# Shaping a minibinder against ribosomal protein bS20

A glutamate projects from a helix of small ribosomal subunit protein bS20, with an arginine one turn before it and a pair of alanines one turn after. In this target, from an Acidimicrobiia bacterium, another helix adds leucines and further basic residues, making a site that is partly charged and partly nonpolar.

The target sequence, which may be one domain of the protein: MPHTKSQEKRDRQAIANRGRNRAIRSELKTRTRHVEEAAASGDREAAEQALRIAQKRTDQAVAKGVLKKNTANRRKAKLERLVSSL

The starting design, a helical minibinder of 94 residues: SIEEKIAEKYEEMKKEYGDDEDNRAAYVLQLIHAKKAAEKLKEKGKDPEKYFDKMAEKADKFMEEFPKNKKDPEFMDKLPENVKKMMEKVVPNN

Predicted structure:
């Protein structure tokens, strides 16, 4: 029964979910990189701003089920410690 | 400038350690501390860029061993205390 109405609906939903989850993970990568780049440049203000954005996007990813809470907490703590070293 | 040197080294680092967040953070943190130390030497009239270059070279050499040994407690225990404290900020294990 590879092609029922219910299966077609599940297939469309799975495709949409993968696209959304990929976009969320890509955004997290971008925000993490921005924190690292600002910290590497020594710009405390830019690093703190990038950190706030990264923390928010990370929490949103947890709320959407894309990222586990423990993983999110570890990543946020690491970025916080990196920025606090400035 | 030291800031330009850090930016260049960060770009090189992404090619070698770019897939591992802990390795990226460890390298960036070492460069930040090297900059701070160089700025203090500037207050004493010493060449901060020369000092930064020496510390950045040590950071590069450290990164030859850190990625493969960072979860080994014996490796972490043998680090100089200041380096150990730095790495503990970015590595999840003790």
């Amino acid at each position: 029964m590879p092609h029922t109405k219910s299966q077609e609906k599940r297939d469309r939903q799975a495709i949409a979910n993968r696209g959304r989850n990929r976009a969320i993970r890509s955004e997290l990568k971008t925000r993490t990189r921005h924190v690292e780049e600002a910290a590497a440049s020594g710009d405390r203000e830019a690093a703190e701003q990038a950190l706030r954005i990264a923390q928010k996007r990370t929490d949103q990813a947890v709320a959407k089920g894309v990222l586990k809470k423990n993983t999110a907490n570890r990543r946020k703590a690491k970025l916080e410690r990196l920025v606090s070293s400035l | 400038s030291i800031e330009e040197k850090i930016a260049e080294k960060y770009e090189e680092m992404k090619k070698e350690y770019g897939d591992d967040e802990d390795n990226r953070a460890a390298y960036v943190l070492q460069l930040i501390h090297a900059k701070k130390a160089a700025e203090k030497l500037k207050e004493k009239g010493k060449d901060p860029e020369k000092y930064f270059d020496k510390m950045a070279e040590k950071a590069d050499k450290f990164m030859e061993e850190f990625p493969k040994n960072k979860k080994d407690p014996e490796f972490m225990d043998k680090l100089p205390e200041n380096v150990k404290k730095m790495m503990e900020k970015v590595v999840p294990n003790n």

All structures and outcomes here are predicted by computation, and none is measured.

At the start, the binder's second helix lays Val28, Leu29 and Ile32 across target Ala39, Ala40, Leu82 and Leu86. Nearby, binder Arg24 pairs with the glutamate, target Glu36, while binder Glu21 and Asp22 meet target Arg74, Arg75 and Lys78. Each candidate is made from the best design so far, called the baseline, and compared with it.

## 1. D22Q

The swap D22Q ranks worse than the starting design and is dropped. Binder Asp22 forms salt bridges with target Arg74 and Lys78, whereas the glutamine candidate cannot be placed with confidence. Glutamine is polar but uncharged, so it is probably a poorer partner for this basic patch.

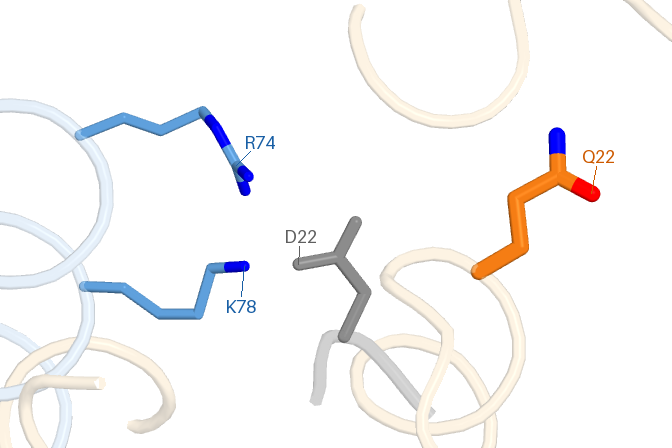
D22Q laid onto the baseline pose, with the old side chain in gray, the new one in orange, and target Arg74 and Lys78 in blue. Dashes in these pictures mark polar contacts in a single prediction; the text goes by what most predictions agree on, which may be fewer bonds.

## 2. R24K and V90Q

Together, R24K and V90Q come out behind in the prediction. Binder Arg24 lies against target Glu36 in a salt bridge, and binder Val90 only grazes target Lys78. No reliable arrangement emerges after the swaps. Lysine keeps the charge but lacks arginine's broad hydrogen-bonding head, which may matter, although V90Q could also be responsible.

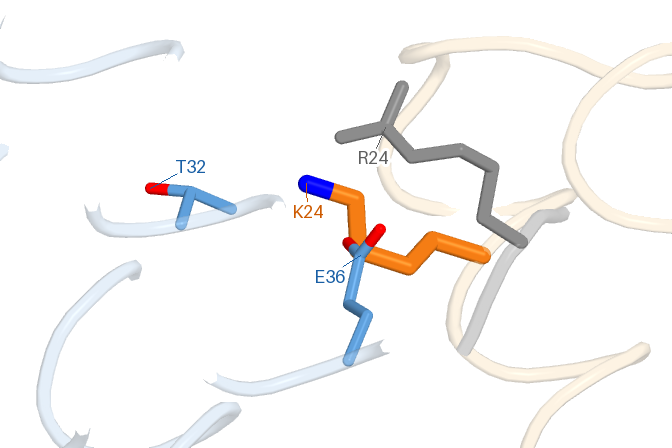
R24K overlaid on the baseline pose beside target Thr32 and Glu36.

## 3. A7E and K35R

With A7E and K35R, computed binding goes up, and both enter the baseline. Binder position 7 has no steady target contact before or after. Binder Lys35 only brushes target Ser41 and Gly42, whereas arginine settles against Gly42. This closer fit may outweigh the loss of the salt bridge between binder Asp22 and target Arg74, but neither swap is tested alone.

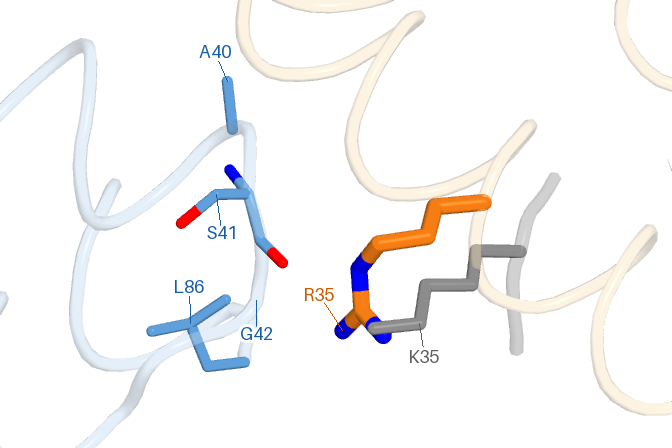
K35R near target Ala40, Ser41, Gly42 and Leu86.

## 4. R35L and V90Y

The candidate carrying R35L and V90Y ranks far lower and is set aside. It replaces the binder arginine resting on target Gly42 and enlarges a valine at the fringe of target Lys78. Either lost polarity or added bulk could be at fault, but the complex is too uncertain to show new contacts.

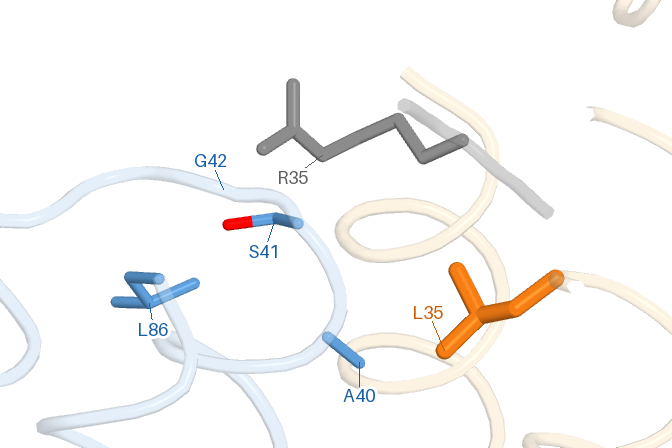
R35L on the baseline pose, with target Ala40, Ser41, Gly42 and Leu86.

## 5. E21W and L29W

Combining E21W with L29W is predicted to be severely damaging. In the baseline, binder Glu21 forms salt bridges with target Arg75 and Lys78, and binder Leu29 sits against target Leu82. The candidate has no dependable placement, perhaps because a favorable charge disappears, or because the large indole rings cannot be accommodated.

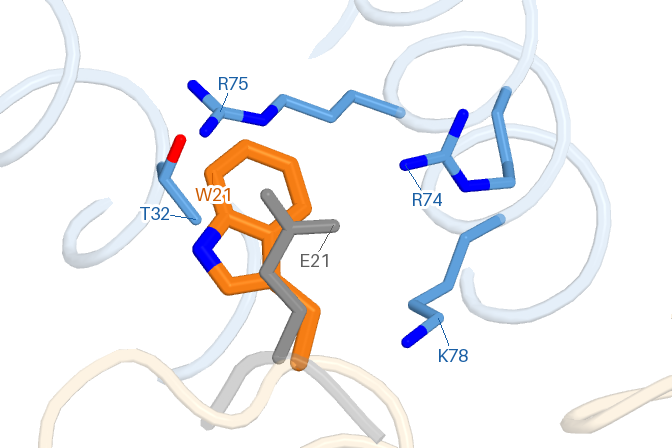
E21W among target Thr32, Arg74, Arg75 and Lys78.

## 6. M87F and K89D

M87F and K89D, both in the binder's fourth helix, come out ahead and are carried forward. Met87 has no steady target contact, and the backbone of Lys89 hydrogen-bonds to target Arg81. Both replacements touch that arginine only lightly.

The clearer gains lie next door: the backbones of binder Lys85 and Met86 now hydrogen-bond to Arg81, and Met86 meets target Lys78. Meanwhile, binder Tyr10 loses its hydrogen bond to target Glu36, and binder Ala25 and Leu29 ease away from target Lys78 and Leu82, respectively. Reversing a positive charge near Arg81 plausibly helps, though the phenylalanine may contribute too.

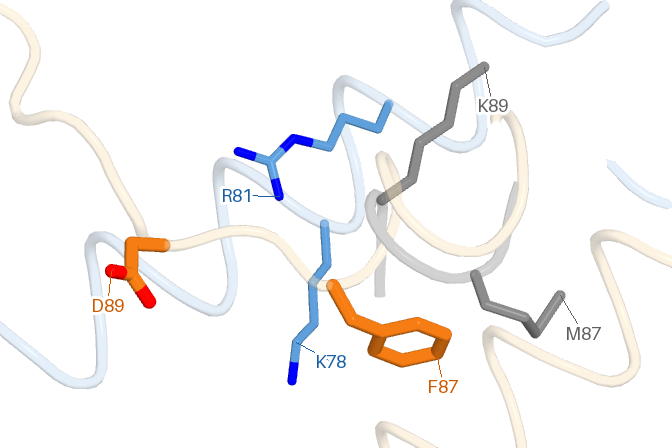
K89D and M87F near target Lys78 and Arg81, with the old binder laid onto the new pose.

## 7. L29E

Computed binding goes down sharply with L29E. Binder Leu29 now only skims target Leu82 and Ser85, yet replacing it with glutamate leaves no confidently modelled complex. A carboxylate is probably costly so near a nonpolar surface, where it would lose water without gaining a charged partner.

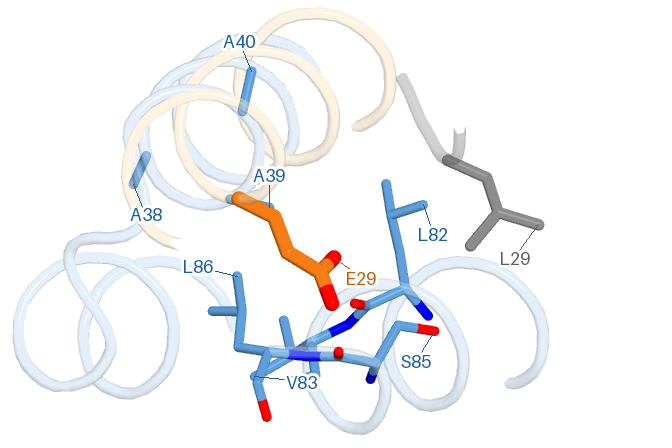
L29E superposed on the baseline pose, with target Ala38, Ala39, Ala40, Leu82, Val83, Ser85 and Leu86.

## 8. I32D

I32D falls far behind the baseline in the prediction. Binder Ile32 nestles among target Ala39, Leu82, Ser85 and Leu86, spanning both sides of the site. With aspartate, the binder finds no convincing position. The likely reason is that a shorter, charged side chain both gives up hydrophobic contact and resists burial.

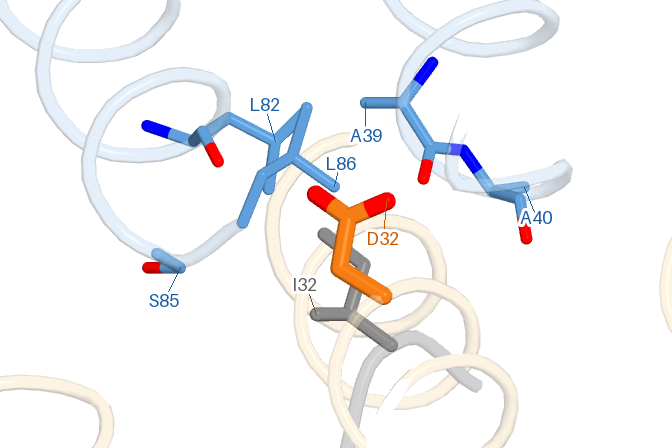
I32D on the baseline pose, facing target Ala39, Ala40, Leu82, Ser85 and Leu86.

## 9. R24Y and L29M

Pairing R24Y with L29M gives a candidate that ranks far worse. Binder Arg24 holds its salt bridge to target Glu36 despite the like charge of target Arg33 nearby, while binder Leu29 lightly touches target Leu82 and Ser85. The new contacts are unresolved. Tyrosine cannot supply the salt bridge, but methionine may share the blame.

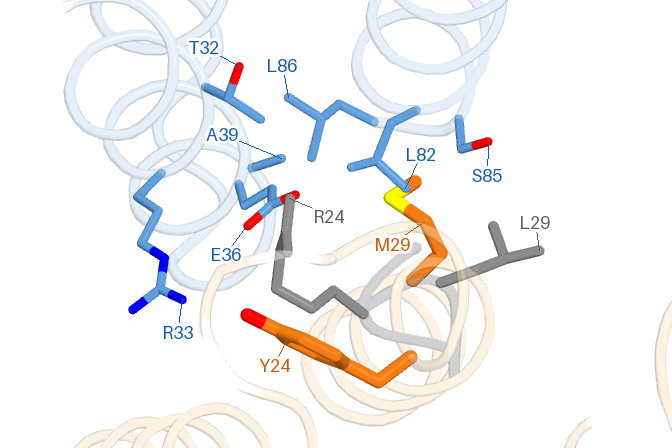
L29M and R24Y overlaid on the baseline pose, with target Thr32, Arg33, Glu36, Ala39, Leu82, Ser85 and Leu86.

## 10. R24Y and V90I

R24Y with V90I also ranks far lower. Binder Val90 rests against target Asn73 and Arg74 in this baseline, and isoleucine is only slightly larger, yet the candidate yields no trustworthy pose. Suspicion falls more naturally on binder position 24, which gives up its charge pairing with target Glu36.

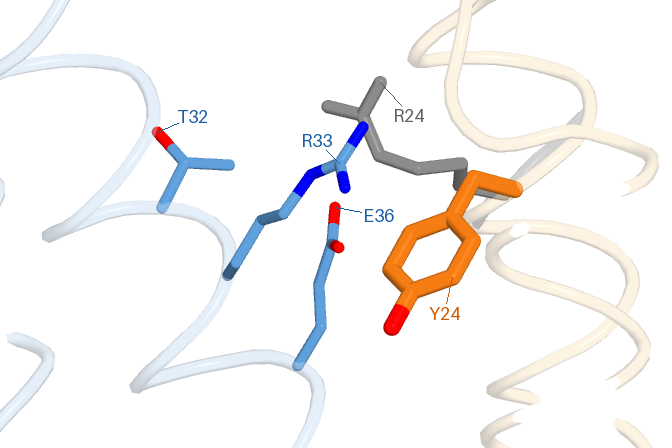
R24Y from this candidate, laid onto the baseline pose by target Thr32, Arg33 and Glu36.

## 11. R24Y and R35G

The swaps R24Y and R35G are predicted to be strongly damaging, and the binder's placement becomes uncertain. Binder Arg35 lies along target Ser41 and Gly42 and hydrogen-bonds to the Ser41 backbone. Glycine removes that side chain and may loosen the helix. R24Y has now fared badly with three different partners, which implicates it without isolating it.

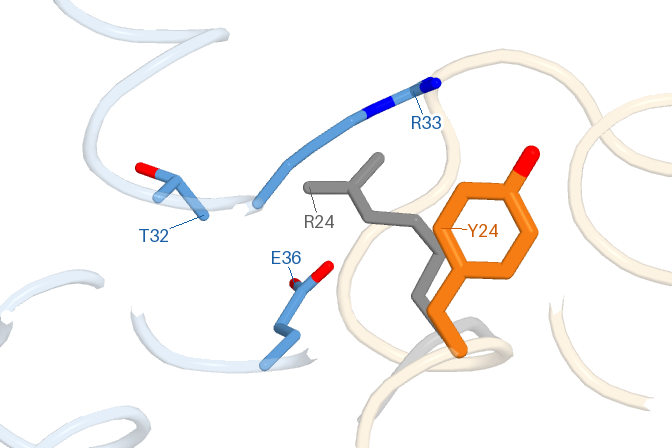
Target Thr32, Arg33 and Glu36 around R24Y, shown on the baseline pose.

## 12. M86R

M86R is predicted to be tolerated, ranking about level with the baseline, which keeps its methionine. Binder Met86 contacts target Lys78, Arg81 and Leu82 and makes a backbone hydrogen bond to Arg81, whereas the new arginine merely grazes Arg81. Binder Leu29 and Asp89 close in on target Leu82 and Arg81, respectively, which may compensate.

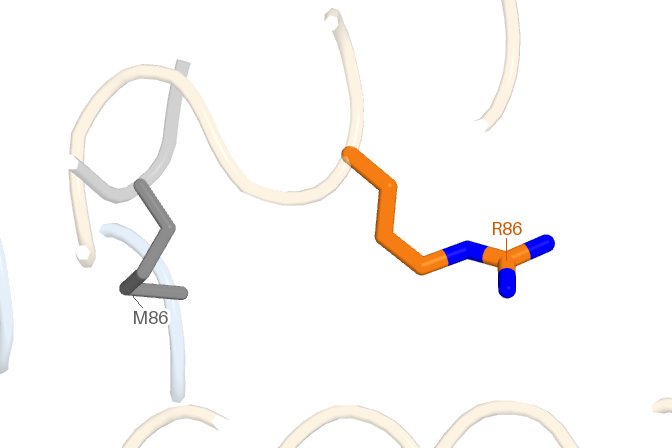
M86R with the old binder laid onto the new pose, and no target residue near enough to be drawn.

## 13. H33F

H33F comes out far ahead in the prediction and joins the baseline. Binder His33 has no steady contact with the target, but phenylalanine lies against target Ser85, and the pose shifts. Binder Leu29 now presses on target Leu82, binder Leu31 meets target Ala40, and binder Asp77 forms a salt bridge with target Arg81.

In exchange, binder Tyr10 leaves target Glu37, binder Gly18 loses a backbone hydrogen bond to target Arg33, and binder Glu21 loses its salt bridge with target Arg75. The benefit probably reflects a better seating of the second helix as well as the nonpolar ring's own contact.

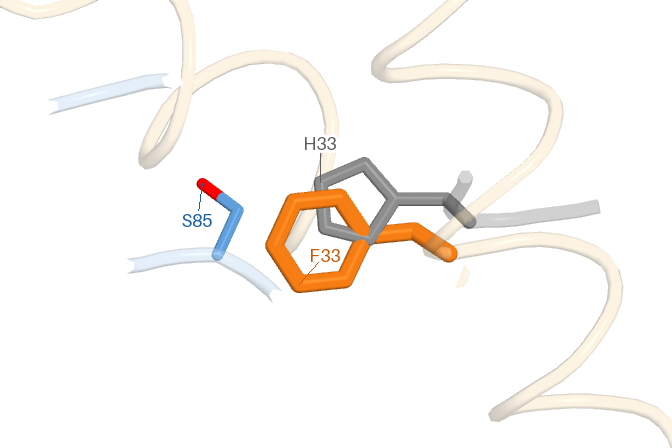
H33F beside target Ser85.

## 14. E21N and L31I

With E21N and L31I, computed binding drops steeply. Binder position 21 stays peripheral: glutamate brushes target Thr32 and Glu36, and asparagine brushes target Lys29, Glu36 and Lys78. At binder position 31, isoleucine keeps little of leucine's contact with target Ala40.

Binder Val28 also loses its packing against target Ala39, and binder Asp77 and Pro80 disengage from target Arg81. New contacts from binder Ile32 and Lys36 to target Ala39 and Leu86 apparently do not compensate. Either swap could cause this rearrangement.

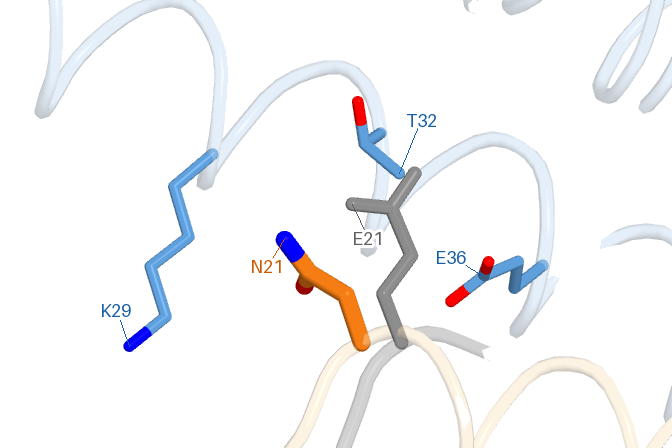
E21N with target Lys29, Thr32 and Glu36.

## 15. R35D

On its own, R35D ranks far worse. Binder Arg35 now donates a hydrogen bond to the backbone of target Ala40, near the end of a helix, while the aspartate candidate has no reliable pose. The exposed carbonyl oxygens at such a helix end generally suit a positive donor, so a short, negative side chain is probably a poor match.

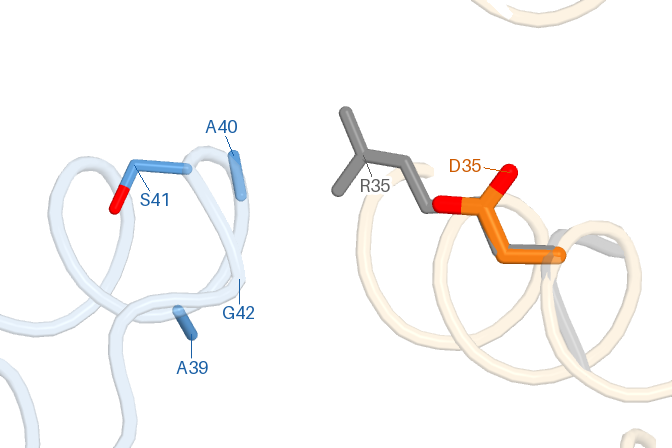
R35D laid onto the baseline pose near target Ala39, Ala40, Ser41 and Gly42.

## 16. E21F and P80F

E21F and P80F together come out far behind. Where binder Glu21 scarcely reaches the target, phenylalanine packs against target Thr32, Lys78 and Leu79. Binder Phe80 keeps proline's contact with target Arg81 and adds target Ser85, and binder Glu81 gains a salt bridge to target Arg81. These added contacts do not explain the poor result.

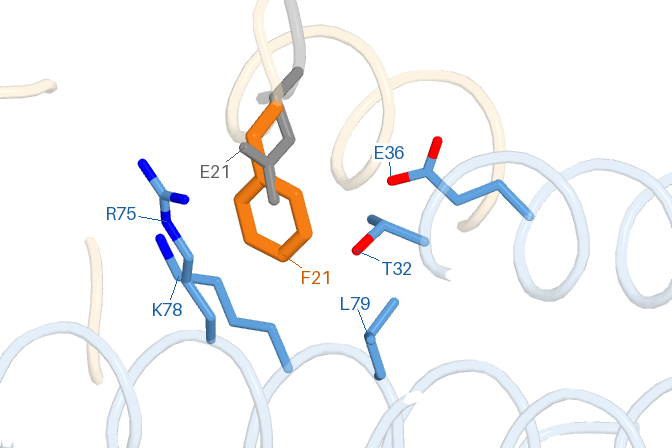
E21F among target Thr32, Glu36, Arg75, Lys78 and Leu79.

## 17. L31Q

L31Q leaves computed binding essentially unchanged and is not adopted. Glutamine rests on target Ala40 as leucine does, suggesting that this position accepts a polar tip. Binder Ile32, Arg35 and Lys36 gain contact with target Ala39, Ser41 and Leu86, respectively, while binder Asp77 loses its salt bridge to target Arg81.

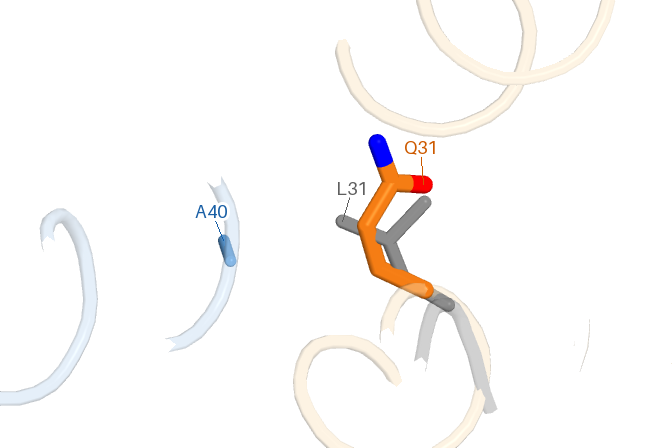
L31Q next to target Ala40.

## 18. R24E

The charge reversal R24E is predicted to be highly damaging. Binder Arg24 lies against target Arg33 and Glu36, forming a salt bridge with the latter. Glutamate could in principle pair with Arg33, but no well-defined complex results. Alongside the lysine and tyrosine candidates, this suggests that both the charge and the shape of arginine suit Glu36.

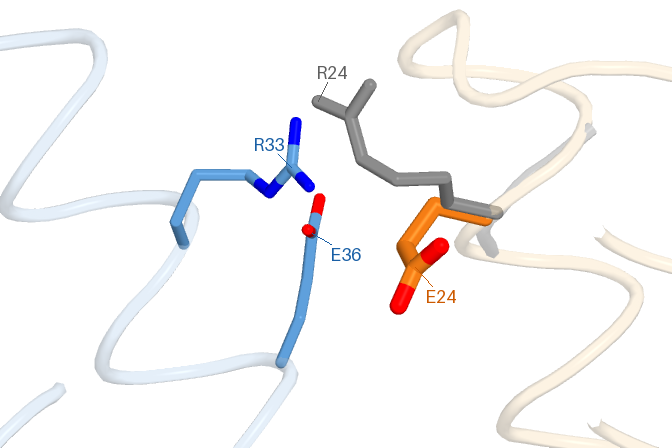
R24E superposed on the baseline pose beside target Arg33 and Glu36.

## 19. L29M

L29M alone ranks lower, so leucine stays. Both side chains lie against target Leu82, and the contacts offer no clear explanation. Branched leucine may simply fit better than the longer, more flexible methionine, a reading consistent with the tryptophan and glutamate candidates.

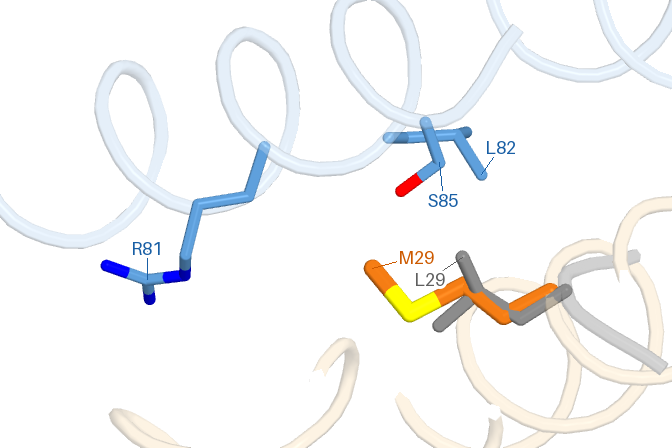
L29M with target Arg81, Leu82 and Ser85.

## The resulting design and what the target favors

The best design is candidate 13, which carries A7E, H33F, K35R, M87F and K89D. It ranks far better than the start, and its interface is predicted with confidence.

Its sequence: SIEEKIEEKYEEMKKEYGDDEDNRAAYVLQLIFARKAAEKLKEKGKDPEKYFDKMAEKADKFMEEFPKNKKDPEFMDKLPENVKKMFEDVVPNN

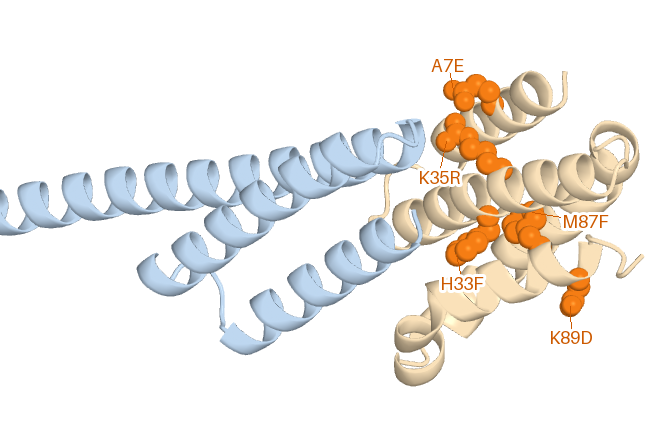
The whole final complex, with the target pale blue, the binder pale orange, and side chains that differ from the start as orange spheres.

The predictions favor an interface carried by a nonpolar face of the binder's second helix. Val28 covers target Ala39, Ala40 and Leu82, Leu29 meets target Leu82, and Ile32 meets target Ser85 and Leu86. Phenylalanine at binder position 33, against Ser85, is the one gain traceable to a single swap. Binder Tyr10 and Leu31 also contact target Ala40, and position 31 tolerates glutamine.

Around this face, the predictions favor complementary polar groups. Binder Arg24 pairs with target Glu36, and the long donors at binder Arg35 and Lys36 reach the target backbone at Ala40 and Ser85. Binder Asp22 answers target Lys78, while binder Asp77 and Pro80 engage target Arg81, although the Asp77 salt bridge appears replaceable by other contacts.

The clearest things to avoid in the binder are negative charge at positions 24, 29, 32 or 35, glutamine at 22, and methionine at 29. Replacements at 21 and 90 also rank poorly, but are tested only in pairs. Aromatic bulk is no general remedy, since a candidate can gain contacts and still fall far behind in the prediction.